Tuning a nanobody against a fungal inhibitor I9 domain

The target is an inhibitor I9 domain-containing protein from Russulaceae: MSATGSTIPLHHSYIVVFKKSASDEVINDQAEKVNLNGGTVERKFSSTLLRGFSAEIPNTYLMTLQQSLTQDDSQIDYIEPDSTVTTQMT

The starting binder is a 122-residue nanobody, numbered sequentially along its chain: QVQLQESGGGLVQAGDSLRLSCTTSGSLSSLIVVGWFRQAPGEEREFGASILRSGRTRYADSVKGRFTISRDNAKNTVYLQMNSLKAEDTAVYYCAAAPDNLLQYSEDDLYWGQGTQVTVSS

Here is the predicted structure of the unmutated complex.
């Protein structure tokens, strides 16, 4: 696998989904941390259809977030990619 | 601006299956999340299932294991396969979506279809 991103993107938009017990304040605080750590929050969701936000998240900070999901008291349920592959196939 | 149209409802017997369809007027890829809600007479509308445009699914406990949500981008359609139907599944089923045209979405910002009736007789 090449670090130049031939088939694996370096970073993309993600959806960060929270547990239903998470307050709007928790969601907003995490969204702001993404902005402070080099990301760009795109959209926020506070509905029964989806609770969380979408953002561009740098790979280094994404690794930190994914590490925190292994903790029992994490308010984040999961994080998933939200964008199509941008790498050209030729 | 997004129009959602449900179809596939009807009258079935307990234990039967039905598949609901939700067809979108635009590209399904422009919808961040699509889901199904249902409302029995005299009850509040309740969440059933959802699917992110990544394909990740979520289900209410009452339908988990019996219902399957899926998407077909080429047809701009989200499906709800409902198996092992029970009388308590009787409801109007609504498709709902959050497109990618707002910075914040609350319940009032979701786009909704008109609903399709599912009736399960015993």
């Amino acid at each position: 696998m090449s670090a130049t991103g031939s088939t694996i993107p370096l970073h993309h938009s993600y959806i960060v989904v929270f547990k239903k017990s998470a307050s709007d304040e928790v969601i907003n605080d995490q969204a702001e941390k993404v902005n402070l750590n080099g990301g760009t929050v795109e959209r926020k969701f506070s509905s029964t259809l989806l609770r969380g936000f979408s953002a561009e998240i740098p790979n280094t900070y994404l690794m930190t977030l994914q590490q925190s999901l292994t903790q029992d008291d994490s308010q984040i349920d999961y994080i998933e990619p939200d964008s199509t592959v941008t790498t050209q196939m030729t | 601006q997004v129009q959602l149209q449900e179809s596939g409802g009807g009258l079935v017997q307990a234990g039967d299956s039905l598949r609901l369809s939700c067809t979108t007027s635009g590209s399904l890829s422009s919808l961040i999340v699509v889901g199904w809600f249902r409302q029995a007479p005299g009850e509040e509308r309740e969440f059933g299932a959802s699917i992110l445009r990544s394909g990740r699914t979520r289900y209410a406990d009452s339908v988990k294991g019996r219902f399957t949500i899926s998407r077909d981008n080429a047809k701009n359609t989200v499906y709800l396969q409902m198996n092992s139907l029970k009388a308590e599944d009787t409801a109007v089923y609504y498709c709902a979506a959050a497109p990618d045209n707002l910075l914040q979405y609350s319940e009032d910002d979701l786009y909704w279809g008109q609903g399709t009736q599912v009736t399960v007789s015993s």

The nanobody's CDR3 loop runs beside the target strand from Arg43 to Ser47 and reaches the loop bearing Thr48 and Leu49. Its CDR2 faces target Ile15, Tyr78 and Glu80. All structures here are computed, and every verdict on binding comes from those models rather than from measurement. Each round makes its swaps in the best nanobody design so far.

Round 1. What does valine in place of Leu103 do, where the CDR3 backbone hydrogen-bonds to that of target Lys44?

Prediction: The swap is predicted to be harmless, with no gain, and is not kept. Valine makes the same bond, which probably depends little on the side chain.

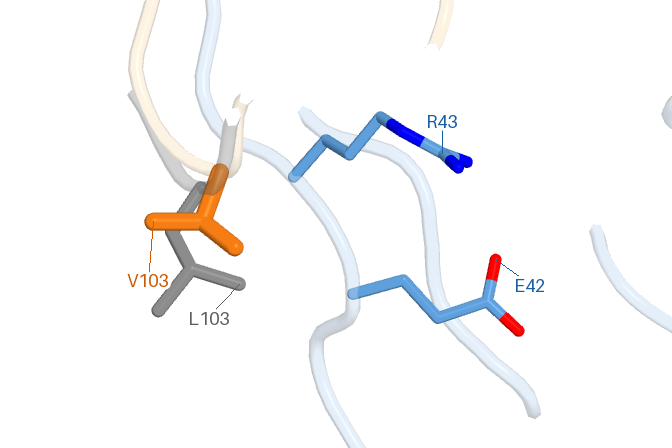
Valine in place of Leu103 near Glu42 and Arg43, with the old side chain gray, the new one orange and target residues blue. In every panel, a dashed line is a polar contact in that particular model; only those that persist from model to model count as bonds in the text.

Round 2. CDR2's Arg58 hydrogen-bonds to the backbone of target Thr48. How does glutamine fare there?

Prediction: This design is expected to be a stronger binder and becomes the best so far. Gln58 hydrogen-bonds to target Lys20 and Asp77, while the nanobody's framework Phe47 settles against Lys20. A neutral amide can both donate and accept hydrogen bonds, so it may suit this mixed-charge pair better than arginine.

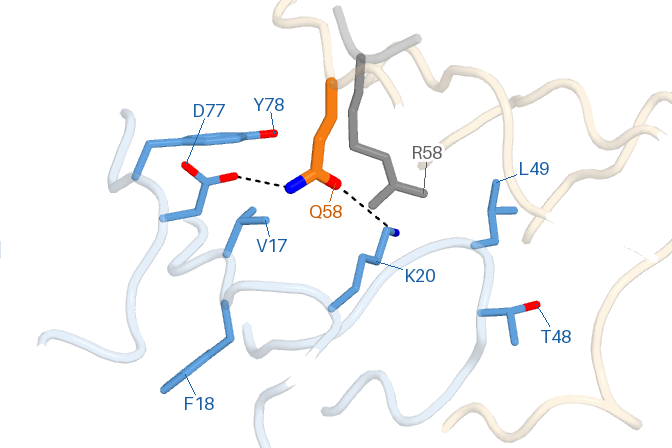
Glutamine in place of Arg58, with target Phe18, Lys20, Thr48, Asp77 and Tyr78.

Round 3. What about tyrosine in place of Gln104 with aspartate in place of Glu107? In CDR3, Gln104 grazes target Lys44, while Glu107 rests on Thr48 and hydrogen-bonds to it.

Prediction: The pair comes out behind in the prediction and is dropped. Tyr104 lies against Lys44, and Asp107 bonds to Ser47 and Thr48, but nanobody Leu110 loses touch with Ser47. The shorter acid may tug the loop out of position, though this round cannot separate the swaps.

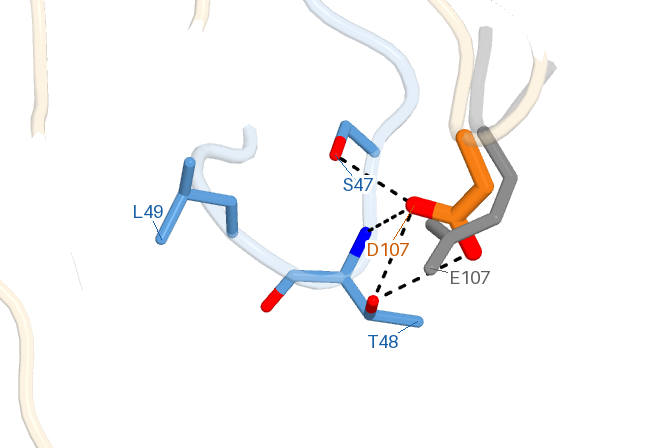
Aspartate in place of Glu107, with target Ser47, Thr48 and Leu49.

Round 4. CDR2's Arg53 sits near the like charge of target Arg43. Does lysine in its place matter?

Prediction: The model rates the two about equally, so arginine stays. Lys53 makes no steady contact. Nanobody Asp100 gains a salt bridge to Arg43, but several packing contacts fade, perhaps offsetting it.

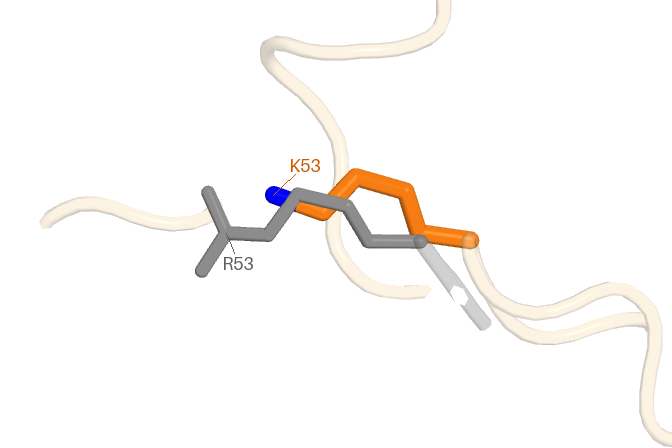
Lysine in place of Arg53, with no target residue close enough to draw.

Round 5. What follows from histidine in place of Leu103 and glutamate in place of Tyr105? Both old residues pair backbones with target Lys44, and Tyr105 also bonds to Ser46 and lies against Phe45.

Prediction: This design is less likely to bind, by the model, and is set aside. His103 touches Arg43 and bonds to the Lys44 backbone, but Glu105 only brushes Ser46. Lost strand pairing is a plausible cause, with neither swap singled out.

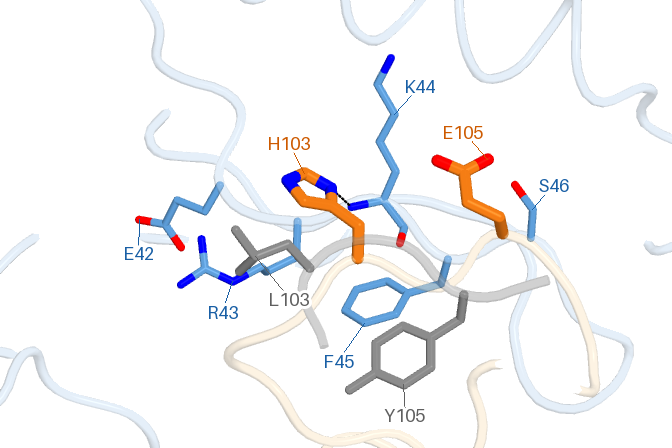
Histidine in place of Leu103 and glutamate in place of Tyr105, beside target Glu42 to Ser46.

Round 6. CDR2's Ser54 hydrogen-bonds to target Glu80, and Gln104 skims Lys44. How do tryptophan in place of Ser54 and aspartate in place of Gln104 fare?

Prediction: A weaker binder is expected, and neither swap is kept. Trp54 leans on target Ile15 and Asp82 without bonding to Glu80, while Asp104 remains peripheral. Trading a small hydroxyl for a bulky ring may be costly, but the aspartate could contribute too.

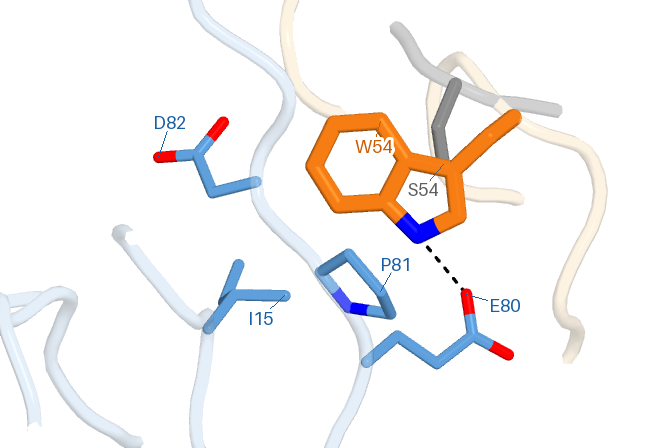
Tryptophan in place of Ser54, with target Ile15, Glu80, Pro81 and Asp82.

Round 7. What does phenylalanine in place of Leu110 do, where CDR3 nestles against target Ser47 and Leu49?

Prediction: The swap is predicted to be very harmful and is discarded. The model cannot place this nanobody with confidence, so new contacts cannot be read. A rigid ring may be too large for the space leucine fills.

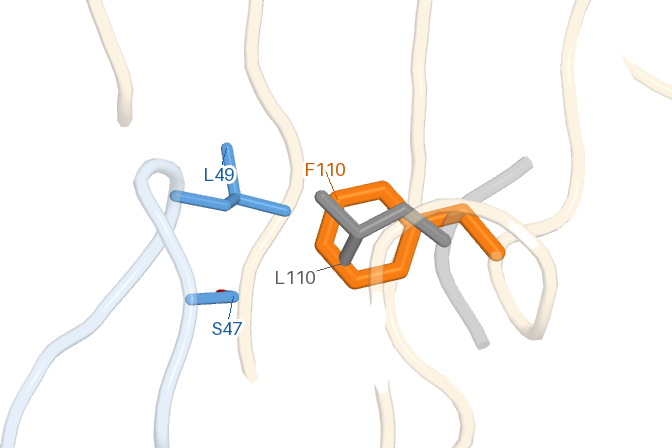
Phenylalanine in place of Leu110, with target Ser47 and Leu49.

Round 8. And phenylalanine in place of Leu110 together with aspartate in place of Glu107, whose old side chains cover target Ser47, Thr48 and Leu49?

Prediction: This design falls far behind in the prediction and is dropped. Phe110 touches Ser47 and Leu49, and Asp107 bonds to Thr48, so the contacts do not explain the fall. Round 7 makes phenylalanine the likelier cause.

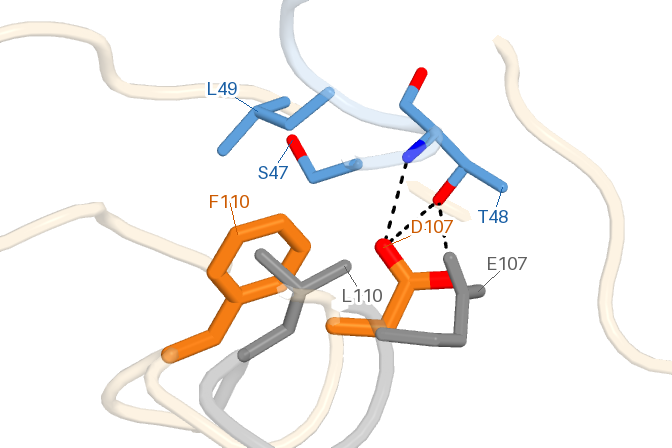
Aspartate in place of Glu107 and phenylalanine in place of Leu110, with target Ser47, Thr48 and Leu49.

Round 9. CDR2's Arg56 lies across target Tyr78 and Glu80. What happens with isoleucine there?

Prediction: Modelled binding is about unchanged, and the swap is not kept. Ile56 covers the same residues, suggesting that positive charge is dispensable here.

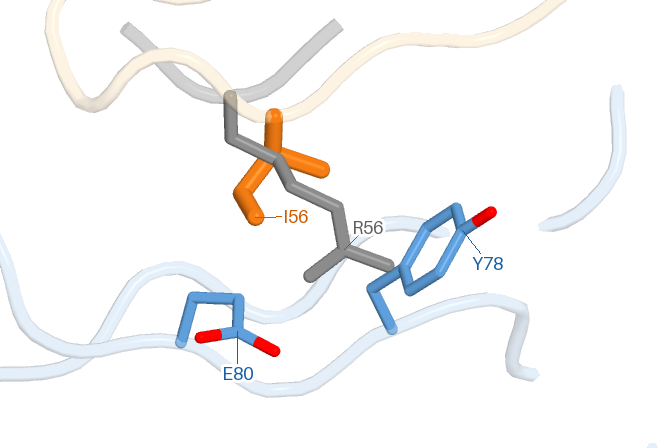
Isoleucine in place of Arg56, with target Tyr78 and Glu80.

Round 10. What does glutamate in place of Tyr105 do alone, given that the tyrosine contacts target Lys44, Phe45 and Ser46?

Prediction: It is expected to give a weaker binder, so tyrosine stays. Glu105 holds no steady contact, and the backbone pairing disappears. A charge probably sits poorly against nonpolar Phe45, which could also account for round 5.

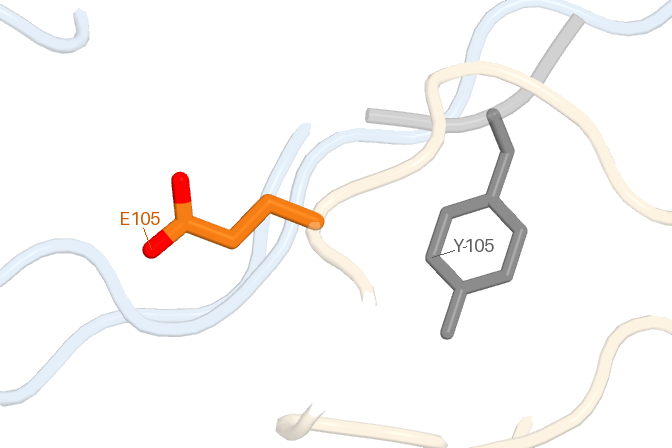
Glutamate in place of Tyr105, with the old binder laid onto the new pose and no target residue close enough to draw.

Round 11. How about lysine in place of Arg53, near target Arg43, plus serine in place of Arg56, which rests on Tyr78 and Glu80?

Prediction: The pair comes out ahead in the prediction and becomes the best design so far. Ser56 keeps the Tyr78 contact and hydrogen-bonds to Glu80, while Lys53 grazes target Ser83 and Thr84. Nanobody Gln58 now also reaches Tyr78 and the Phe18 backbone, and Asp100 forms a salt bridge with Arg43. Lysine alone changed little, so the gain probably comes from the compact, hydrogen-bonding serine or from the combination.

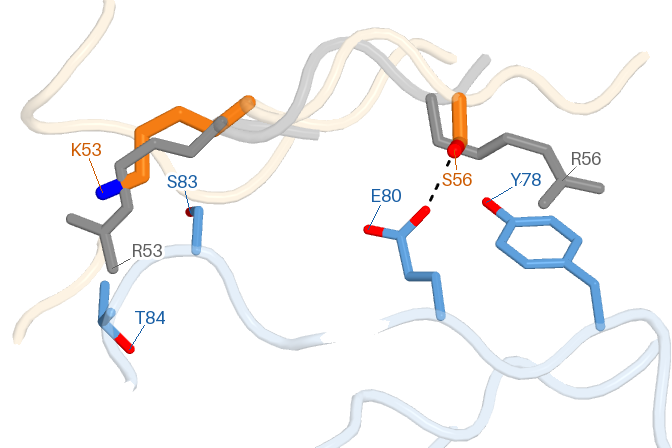
Serine in place of Arg56 and lysine in place of Arg53, with target Tyr78, Glu80, Ser83 and Thr84.

Round 12. CDR1's Ile32 leans on target Phe45. What does leucine in its place do?

Prediction: The designs finish about level in the model, and isoleucine stays. Leu32 touches Phe45 and Leu50, so this oily patch seems to accept either shape.

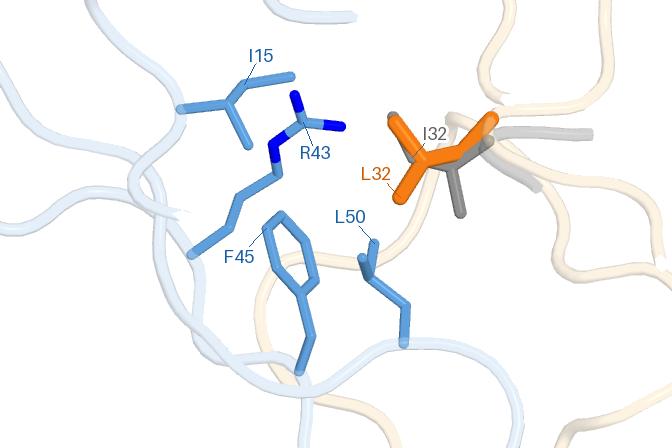
Leucine in place of Ile32, with target Ile15, Arg43, Phe45 and Leu50.

Round 13. What of tyrosine in place of Gln104 by itself, where glutamine hardly meets target Lys44?

Prediction: It is predicted to be harmless but no help, and is not kept. The ring lies against Lys44 to little effect. That points toward Asp107 as the trouble in round 3, although the parent design has since changed.

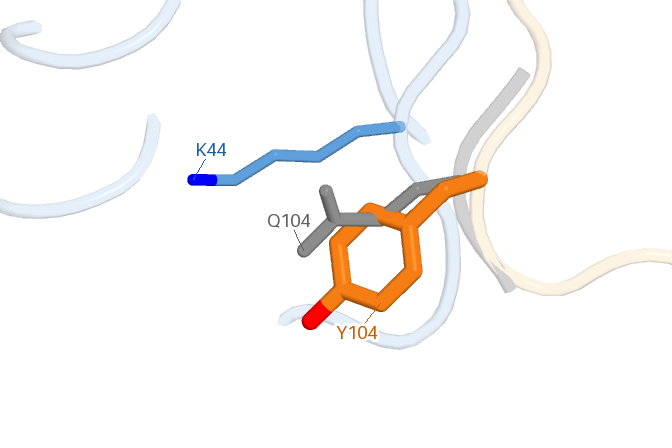
Tyrosine in place of Gln104, with target Lys44.

Round 14. CDR3's Asp100 has a salt bridge to target Arg43. How does serine fare in its place?

Prediction: Binding becomes less likely, by the model, so aspartate stays. Ser100 bonds to Arg43 through its backbone, but the lost charge pairing probably outweighs that.

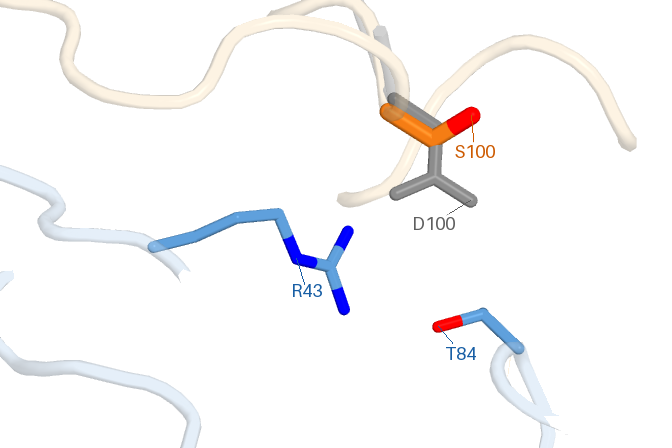
Serine in place of Asp100, with target Arg43 and Thr84.

Round 15. What about leucine in place of Tyr105, which pairs with the target backbone at Lys44 and Ser46 and rests on Phe45?

Prediction: The swap is predicted to be helpful, giving a new best design so far. Leu105 keeps those contacts and adds packing against Ser47. Like tyrosine and unlike glutamate, it offers Phe45 a nonpolar surface, and its smaller size may fit more snugly.

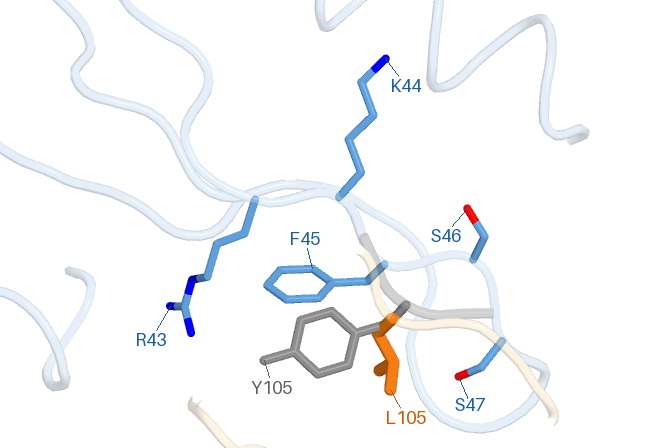
Leucine in place of Tyr105, beside target Arg43 to Ser47.

Round 16. Glu107 hydrogen-bonds to the side chain and backbone of target Thr48. What does glutamine in its place do?

Prediction: Expected binding hardly moves, and glutamate stays. Gln107 makes the same contacts. Considering the aspartate rounds, length may matter more than charge here.

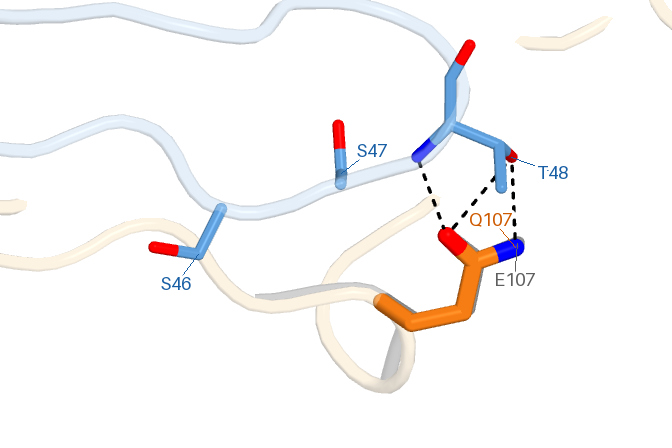
Glutamine in place of Glu107, with target Ser46, Ser47 and Thr48.

Round 17. Does glutamine in place of Lys53 matter, where lysine brushes target Ser83 and Thr84?

Prediction: The model sees little difference, so lysine stays. Gln53 has no steady contact, suggesting that this position contributes little directly.

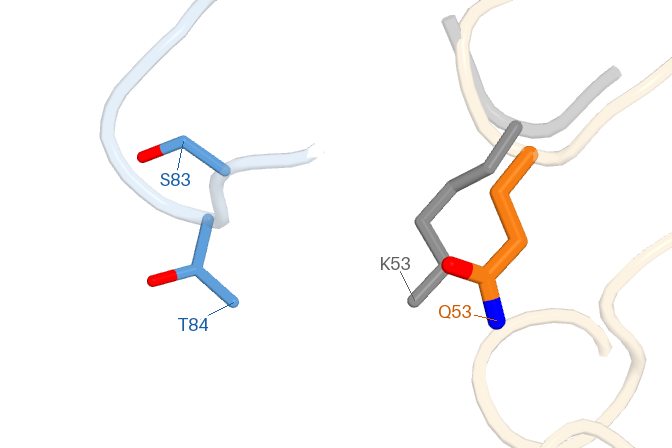
Glutamine in place of Lys53, with target Ser83 and Thr84.

The best design overall comes from round 15 and carries Lys53, Ser56, Gln58 and Leu105. It comes out far ahead of the start in the prediction, with a confidently modelled interface.

Its sequence is: QVQLQESGGGLVQAGDSLRLSCTTSGSLSSLIVVGWFRQAPGEEREFGASILKSGSTQYADSVKGRFTISRDNAKNTVYLQMNSLKAEDTAVYYCAAAPDNLLQLSEDDLYWGQGTQVTVSS

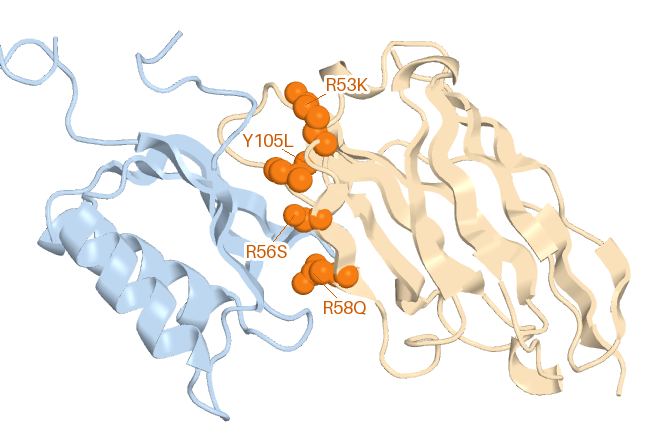
The final complex, with the target pale blue, the binder pale orange and the side chains that differ from the start as orange spheres.

What does this target want from a binder? The predictions favor a CDR3 that pairs backbones with target Lys44 and Ser46 through binder positions 103 and 105. They favor leucine at 105 against Phe45, aspartate at 100 opposite Arg43, glutamate or glutamine at 107 for Thr48, and leucine at 110 beside Leu49. The binder's nonpolar Ile32, Val33, Phe37 and Leu52 cover the target's Phe45, Leu49, Leu50 and Ile15.

In CDR2, the predictions favor neutral hydrogen-bonding side chains: serines at 54 and 56 for target Glu80, and glutamine at 58 for Lys20 and Asp77. Binder positions 53 and 104 appear more forgiving. The models argue against glutamate at 105 and especially phenylalanine at 110, against losing the acid at 100, and, less certainly, against aspartate at 107 or tryptophan at 54.